# Substitutions in an antibody against a SiaC family protein

The binder covers an acidic helix, the loop that follows it and a neighboring strand on its target, a SiaC family regulatory phosphoprotein domain-containing protein from Cytophagales. It is an antibody Fv, with residues numbered sequentially along each of its heavy and light chains. All structures and binding changes here come from a model's predictions, not from measurements.

Target sequence: MNNFKYNNESNEASPQIYLDVLSGKCSITGNSYIENARQFYKPVLSWINDYAQIGSTHQQTLKWDIKLYYINSTSKKTLVVILKKLSSYQNKGGKVSINWHCSPQDNDLLEEITLMAEASNMTINILDI

Starting design: VH: QVQLQESGPGLVAPSQSLSITCTVSGFSLTDYYVNWVRQPPGKGLEWLGMINTGGSAYYNSALKSRLSISKDNSKSQVFLKMNSLHTDDTARYYCARLRRLTVDYWGQGTTLTVSS VL: DIVLTQSPASLSASVGETVTITCRASGNIGNLLAWYQQKQGKSPQLLVYYASRLADGVPSRFSGSGSGTQYSLKINSLQPDDFGSYYCQHGNGQTVTFGGGTKLEIK

In silico complex, binder last:
């Protein structure tokens, strides 16, 4: 399986995404203000499925760094689907950490993050921007 | 109206087991986590564990070997079992709901006394 | 695992005074910190979540502040009904941790 990269090329409605197989480092950065979020994130969902099925040495942690300033409703629903897949991988013995970057003053974003984490049964770490 | 109510045996001998039932109303166990917390007389709050919406349980690492948390979604009930009781387990036992990663609603608690 | 250290462990104050209670976390908790009031013989009640947001129905004389590892609960113009115990709490969806508590007594 291959790494996944999406460069938003100055389209500020879409995030930049980098998913690295060898290091397990995964990032989603920018904004997610996308009308068809399920279609946009479909390669991310496929990447997680493929990664979970590899018989390689998985002592490494899938380390997700999420830094999203604005998230529309369709993106929130799809991010929950992504988090549910990561929770399922973790429940099957995988190692996952979620670092969600959030300004200390942004209690509205903090609420959205915590509700998404609870909806997906996923543990998260909040890191200050 | 969100409500949680604990029901337990009150008095138990050392070395025996505790079983407490938390009955919830006003919310679904498929939507919210439930915690167990105890408070020994005159002492602070000690988290025992919780159960998530999918039925996975997490425990205080110091007590994990003696604890079991389960639920029955259709009966709106969460169960706490604690084995090998000591007199130090004498406390008021609460169940409490989690929302926004915060414990927001508490039961009234039920007192357990562990005595010969 | 995160450890929460409250101070002071006990505090005496008079009605009308302003008091501050602190909670120190052993690592950065991203403002996932709550404060509870427990009156004698009662269950705990949520006062503050996300470090600074008041729960519904909590009087504005209560306020929370802080970030990173340092958090505070301030109670302005103490009322007779404010005496009791106060606890901070952190959770991340897998564990929940309480501070050791602060007992607020009438002077």

Binder residues are always marked heavy or light, and all others belong to the target. Each candidate is made from and compared with the template, the best design so far, which is initially the starting design.

## Heavy R100K + light N31L

Q: Is predicted binding preserved, improved, or reduced following heavy R100K + light N31L?

A: Greatly reduced. In the template, heavy Arg100 of CDR-H3 packs against Glu111 and forms a salt bridge with it, while making a backbone hydrogen bond with Glu118. Light Asn31 of CDR-L1 hydrogen-bonds to the Pro104 backbone, which a leucine side chain cannot do. The candidate has no reliable pose, and this pair alone cannot show which substitution is responsible.

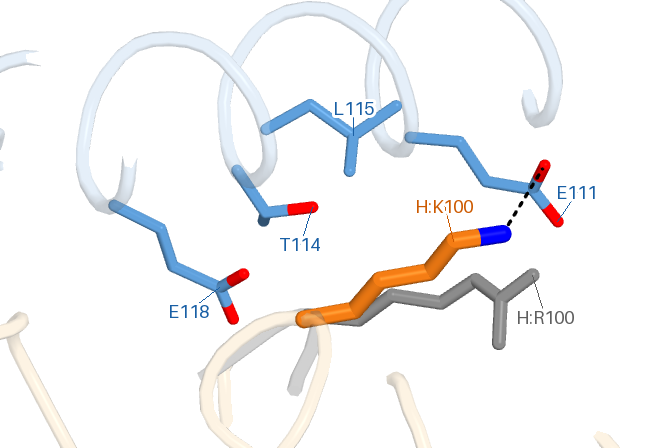
Heavy R100K near Glu111 and Glu118, with the old side chain in gray, the new one in orange and target residues in blue. Each close-up shows one of several predicted models, with close polar atoms joined by dashes; the text goes by what most predictions agree on, which may be fewer bonds.

## Heavy Y33H + heavy R100K

Q: Is the expected effect of heavy Y33H + heavy R100K an increase, a decrease, or no change in binding?

A: A large decrease. Heavy Tyr33 of CDR-H1 rests against Glu118 and Asn121 and hydrogen-bonds to the latter. Histidine is shorter and might not reach, but the model cannot place this candidate with confidence, and the accompanying lysine obscures the histidine's own effect.

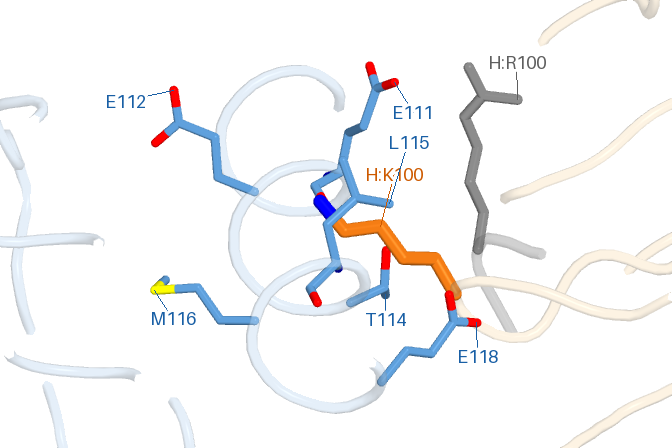
Heavy R100K near Glu111, Leu115 and Glu118, with the candidate laid onto the template's pose.

## Heavy R100K

Q: Is the heavy R100K variant predicted to hold onto the target as well as the template does?

A: No, it holds on far less well. This substitution is enough to leave the pose uncertain, so it could account for both earlier results. Lysine keeps the positive charge but lacks arginine's reach and flat guanidinium group, which suggests that the shape of the contact with Glu111 matters along with its charge.

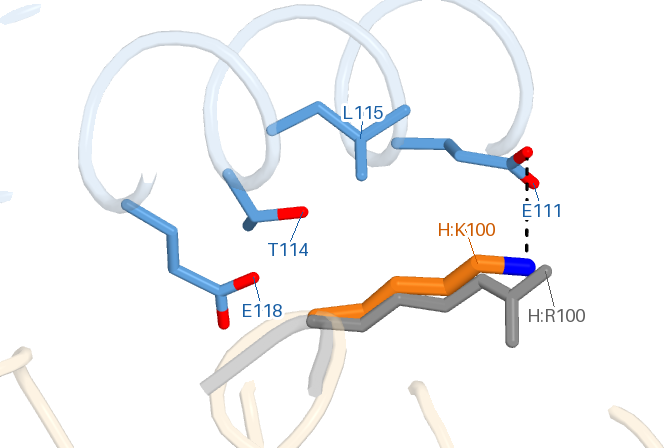
Heavy R100K with Glu111, Thr114, Leu115 and Glu118.

## Light Y50H

Q: Evaluate light Y50H: is it modelled as a better binder, a worse binder, or equivalent?

A: A far better binder. Light Tyr50 of CDR-L2 lies against Asn107, Leu110 and Glu111 and hydrogen-bonds to Thr114. Histidine gives up that bond and the Asn107 contact, packing instead on Leu110, Glu111 and Thr114. Nearby, light Arg53 gains a hydrogen bond to the Asn107 backbone. The smaller ring may let this loop settle more snugly on the helix. Light Y50H is carried forward in the new template.

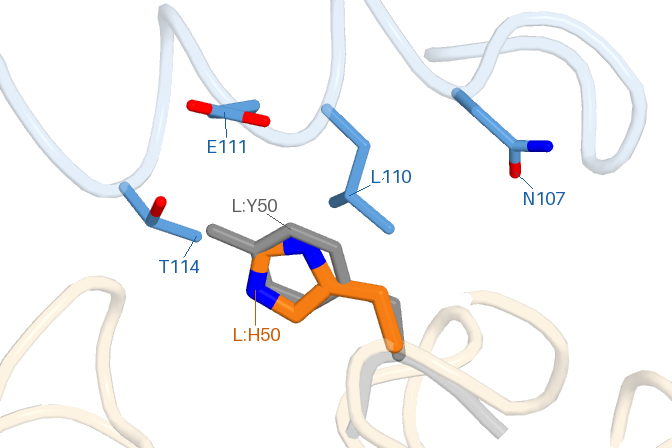
Light Y50H with Asn107, Leu110, Glu111 and Thr114.

## Heavy R100T + light R53K

Q: Does heavy R100T + light R53K make the predicted association less stable?

A: Yes, much less stable. Heavy Thr100 keeps the backbone hydrogen bond with Glu118 and touches Leu115, but the arginine's packing and salt bridge with Glu111 are gone. In CDR-L2, light Lys53 still pairs with Glu111 but loses the Asp108 salt bridge and the packing and hydrogen bond at Asn107. Light His50 also slips off Thr114. Both substitutions thin out contacts with the acidic helix, and their shares of the loss cannot be separated.

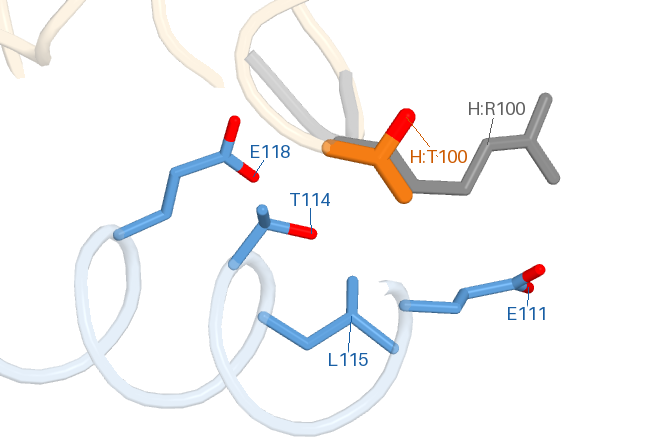
Heavy R100T with Glu111, Thr114, Leu115 and Glu118.

## Heavy Y33K + light H50Y

Q: Following heavy Y33K + light H50Y, is computed binding preserved, improved, or reduced?

A: Sharply reduced, and no dependable pose emerges. Light H50Y undoes the earlier gain by returning the larger ring to the helix. The candidate is therefore the starting design with only heavy Y33K added. Since that design has a defined pose, a flexible lysine seems a poor stand-in for the ring against Glu118 and Asn121.

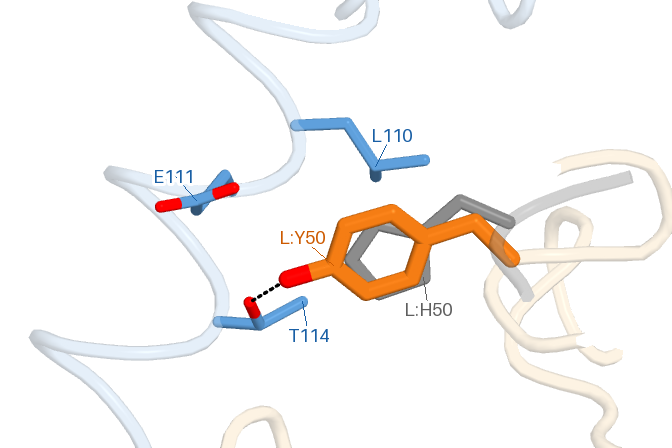
Light H50Y with Leu110, Glu111 and Thr114.

## Heavy Y33E

Q: Would you classify predicted binding after heavy Y33E as increased, decreased, or unchanged?

A: Strongly decreased. Glutamate removes the ring that lies on Glu118 and Asn121 and brings a negative charge toward Glu118. The model finds no convincing placement. Repulsion may contribute, but the lysine result suggests that losing tyrosine's shape and hydroxyl is costly whichever charge replaces it.

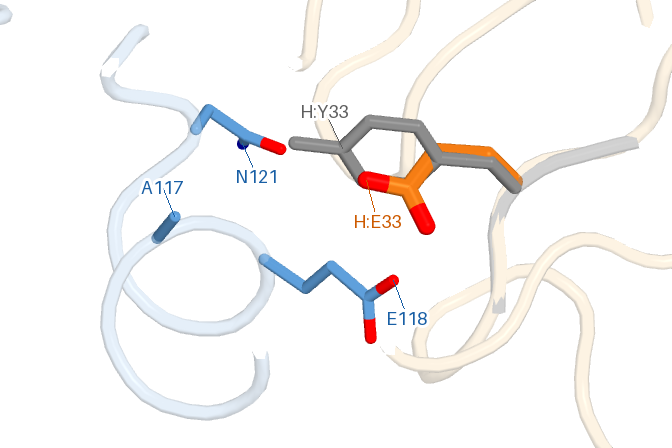
Heavy Y33E near Ala117, Glu118 and Asn121, with the candidate laid onto the template's pose.

## Light R53N

Q: Is the light R53N variant expected to hold onto the target as well as before?

A: No, its hold is much weaker. Light Arg53 bridges Asp108 and Glu111, packs on Asn107 and hydrogen-bonds to that residue's backbone. With asparagine, the pose becomes uncertain. A short, neutral side chain cannot form salt bridges and probably cannot span these partners.

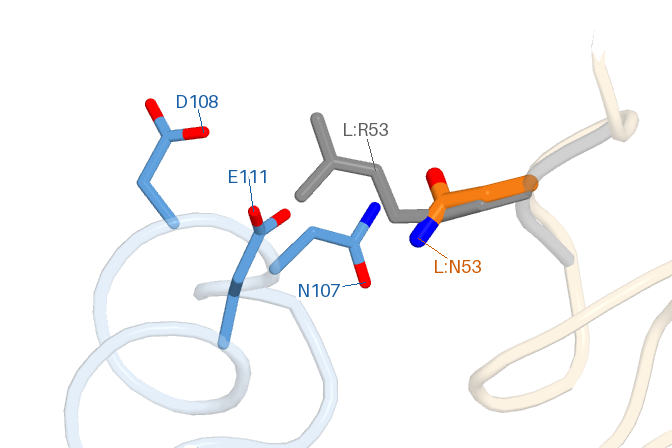
Light R53N near Asn107, Asp108 and Glu111, with the candidate laid onto the template's pose.

## Heavy Y33K + light G30Y

Q: Does heavy Y33K + light G30Y give a better, worse, or equivalent predicted binder?

A: A far worse one. Light Gly30 of CDR-L1 only grazes Leu110, Ile126 and Asp128, so a tyrosine there could either add packing or crowd the surface. Without a trustworthy pose, neither can be confirmed. Heavy Y33K again removes the ring from Glu118 and Asn121, and may explain the drop on its own.

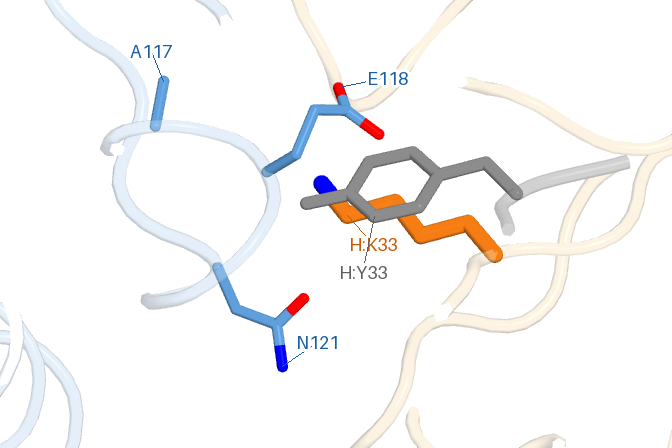
Heavy Y33K with Ala117, Glu118 and Asn121.

## Heavy R100N

Q: Does heavy R100N make the modelled binder–target association less stable?

A: Yes, far less stable, with no well-defined pose. Asparagine offers neither the charge nor the length that heavy Arg100 brings to Glu111. Together with the lysine and threonine candidates, this points to a need for arginine itself.

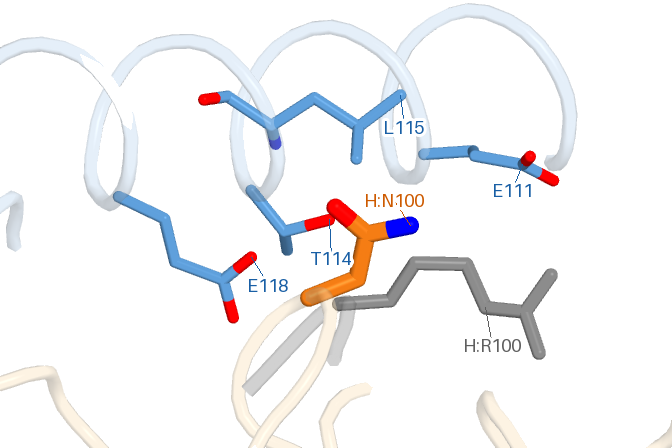
Heavy R100N near Glu111 and Glu118, with the candidate laid onto the template's pose.

## Heavy V103L + light G93S

Q: Is predicted binding preserved, improved, or reduced by heavy V103L + light G93S?

A: Improved. Light Gly93 of CDR-L3 only brushes Thr123, whereas serine hydrogen-bonds to the backbones of Met122 and Thr123 and to the Thr123 side chain. Heavy Tyr33 also gains a hydrogen bond to the Glu118 backbone. Heavy position 103, in CDR-H3, makes no lasting target contact as either valine or leucine.

A small hydroxyl side chain seems well suited to this polar stretch, but neither substitution is tested alone, and the leucine could act indirectly. Both join light Y50H in the new template.

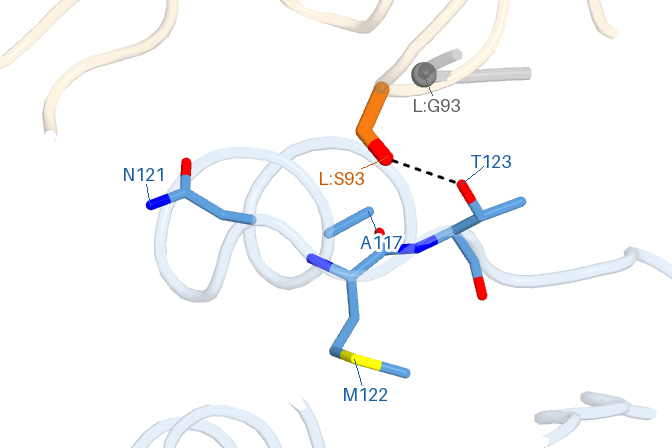
Light G93S with Asn121, Met122 and Thr123.

## Light H50D

Q: Classify computed binding after light H50D: increased, decreased, or unchanged?

A: Greatly decreased. Light His50 packs on Leu110, Glu111 and Thr114, while the aspartate candidate cannot be placed reliably. Aspartate has no ring and would put a negative charge beside Glu111. The advantage of histidine over tyrosine therefore seems to involve more than smaller size.

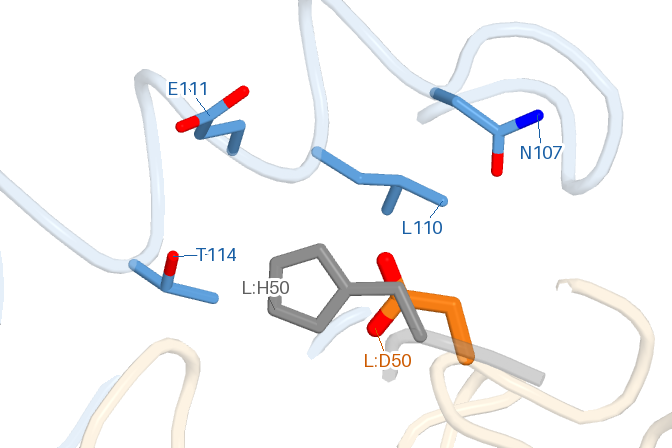
Light H50D with Asn107, Leu110, Glu111 and Thr114.

## Heavy L101R + light S93H

Q: With heavy L101R + light S93H, is the binder predicted to hold on as well as before?

A: No, it holds on much less well, and its pose is unresolved. Heavy Leu101 of CDR-H3 packs on Thr114 and Glu118 and makes a backbone hydrogen bond with Glu118. Arginine may be too long and polar for that spot, despite the nearby acid. Histidine may likewise be too bulky where light Ser93 meets Met122 and Thr123. Either or both could be responsible.

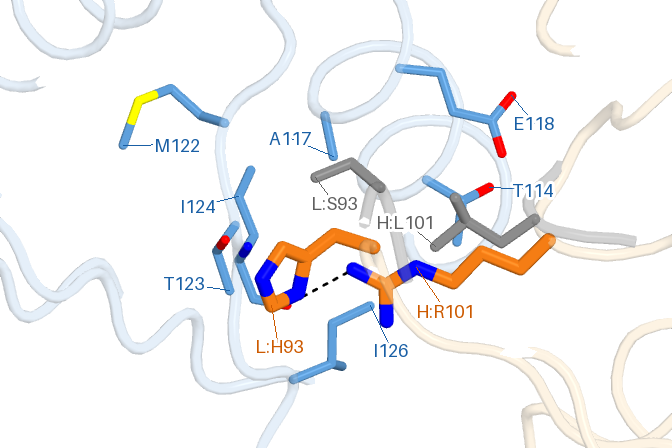
Heavy L101R + light S93H with Thr114, Glu118, Met122 and Thr123.

## Heavy L101I + light Y49L

Q: Evaluate heavy L101I + light Y49L: is the expected binder better, worse, or equivalent?

A: About equivalent. Heavy Ile101 keeps leucine's packing on Thr114 and Glu118 and the backbone hydrogen bond, as suits a similar hydrophobic side chain. Light Tyr49, a framework residue, only skims Glu111, and leucine there has no steady target contact. Heavy Arg100 gains packing on Leu115, while light His50 loses Thr114 and light Arg53 loses its hold on Asn107. These shifts may offset one another, and the template stays as it is.

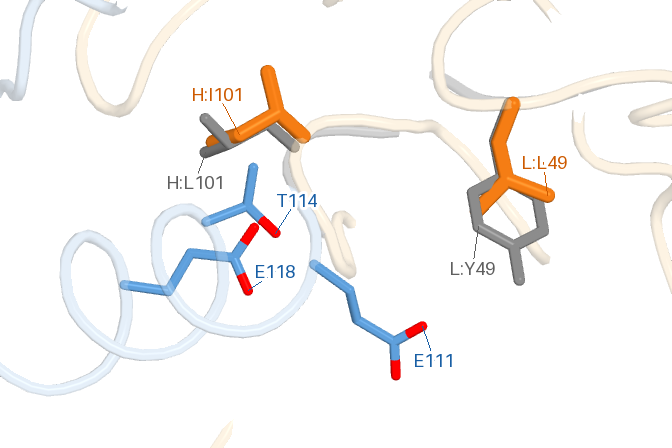
Heavy L101I + light Y49L with Glu111, Thr114 and Glu118.

## Light Y49N

Q: Does light Y49N make the computed association less stable?

A: Yes, much less stable. The faint Glu111 contact disappears, and light Arg53 loses its hydrogen bond to the Asn107 backbone. The previous candidate loses both without a net penalty, so the contacts do not explain this drop. One possibility is that a bulky, hydrophobic residue at light position 49 supports the neighboring loops.

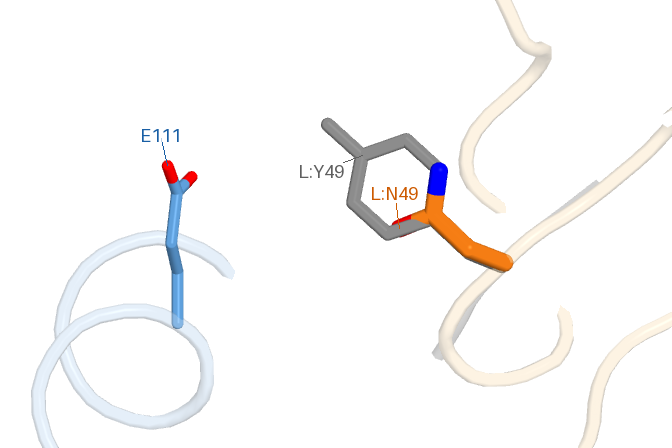
Light Y49N with Glu111.

## Light L32M

Q: Is modelled binding preserved, improved, or reduced following light L32M?

A: Greatly reduced. Light Leu32 of CDR-L1 sits on the hydrophobic patch formed by Leu110 and Ile126. Methionine keeps these contacts and reaches Thr114 too. Light Gln94 gains a hydrogen bond to Thr123, while heavy Tyr33 loses its bond to the Glu118 backbone. This exchange hardly accounts for so large a decline, though branched leucine may fit the patch better than a longer, more flexible chain.

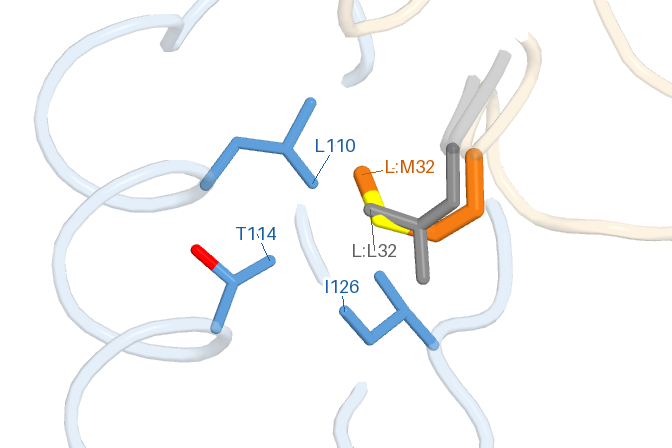
Light L32M with Leu110, Thr114 and Ile126.

## The best design

The best design carries heavy V103L + light Y50H + light G93S. It is predicted to bind far better than the starting design, and its interface is modelled with confidence.

Final design: VH: QVQLQESGPGLVAPSQSLSITCTVSGFSLTDYYVNWVRQPPGKGLEWLGMINTGGSAYYNSALKSRLSISKDNSKSQVFLKMNSLHTDDTARYYCARLRRLTLDYWGQGTTLTVSS VL: DIVLTQSPASLSASVGETVTITCRASGNIGNLLAWYQQKQGKSPQLLVYHASRLADGVPSRFSGSGSGTQYSLKINSLQPDDFGSYYCQHGNSQTVTFGGGTKLEIK

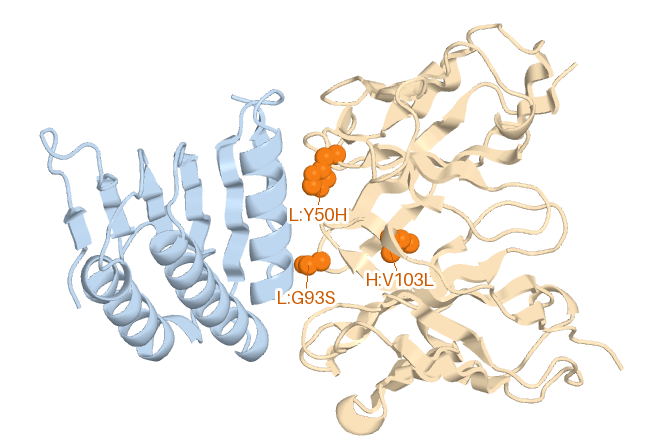
The whole final complex, with the target in pale blue, the binder in pale orange and the side chains that differ from the start as orange spheres.

## What this target wants from a binder

On the acidic helix, the predictions favor arginine at heavy 100, facing Glu111, and at light 53, spanning Asn107, Asp108 and Glu111. They favor histidine's compact ring at light 50, against Leu110, Glu111 and Thr114, and tyrosine at heavy 33, where the helix gives way to the loop at Asn121.

Branched hydrophobic side chains suit the packing sites: leucine at light 32 over Leu110 and Ile126, and leucine or apparently isoleucine at heavy 101 over Thr114 and Glu118. Serine at light 93 supplies hydrogen bonds to Met122 and Thr123, though its predicted benefit is seen only together with heavy Leu103.

The predictions argue against shortening either arginine, even to lysine at heavy 100, and against a charged residue at heavy 33 or aspartate at light 50. They also disfavor methionine at light 32 despite its wider reach, and asparagine at light 49 even though that position has little direct contact with the target.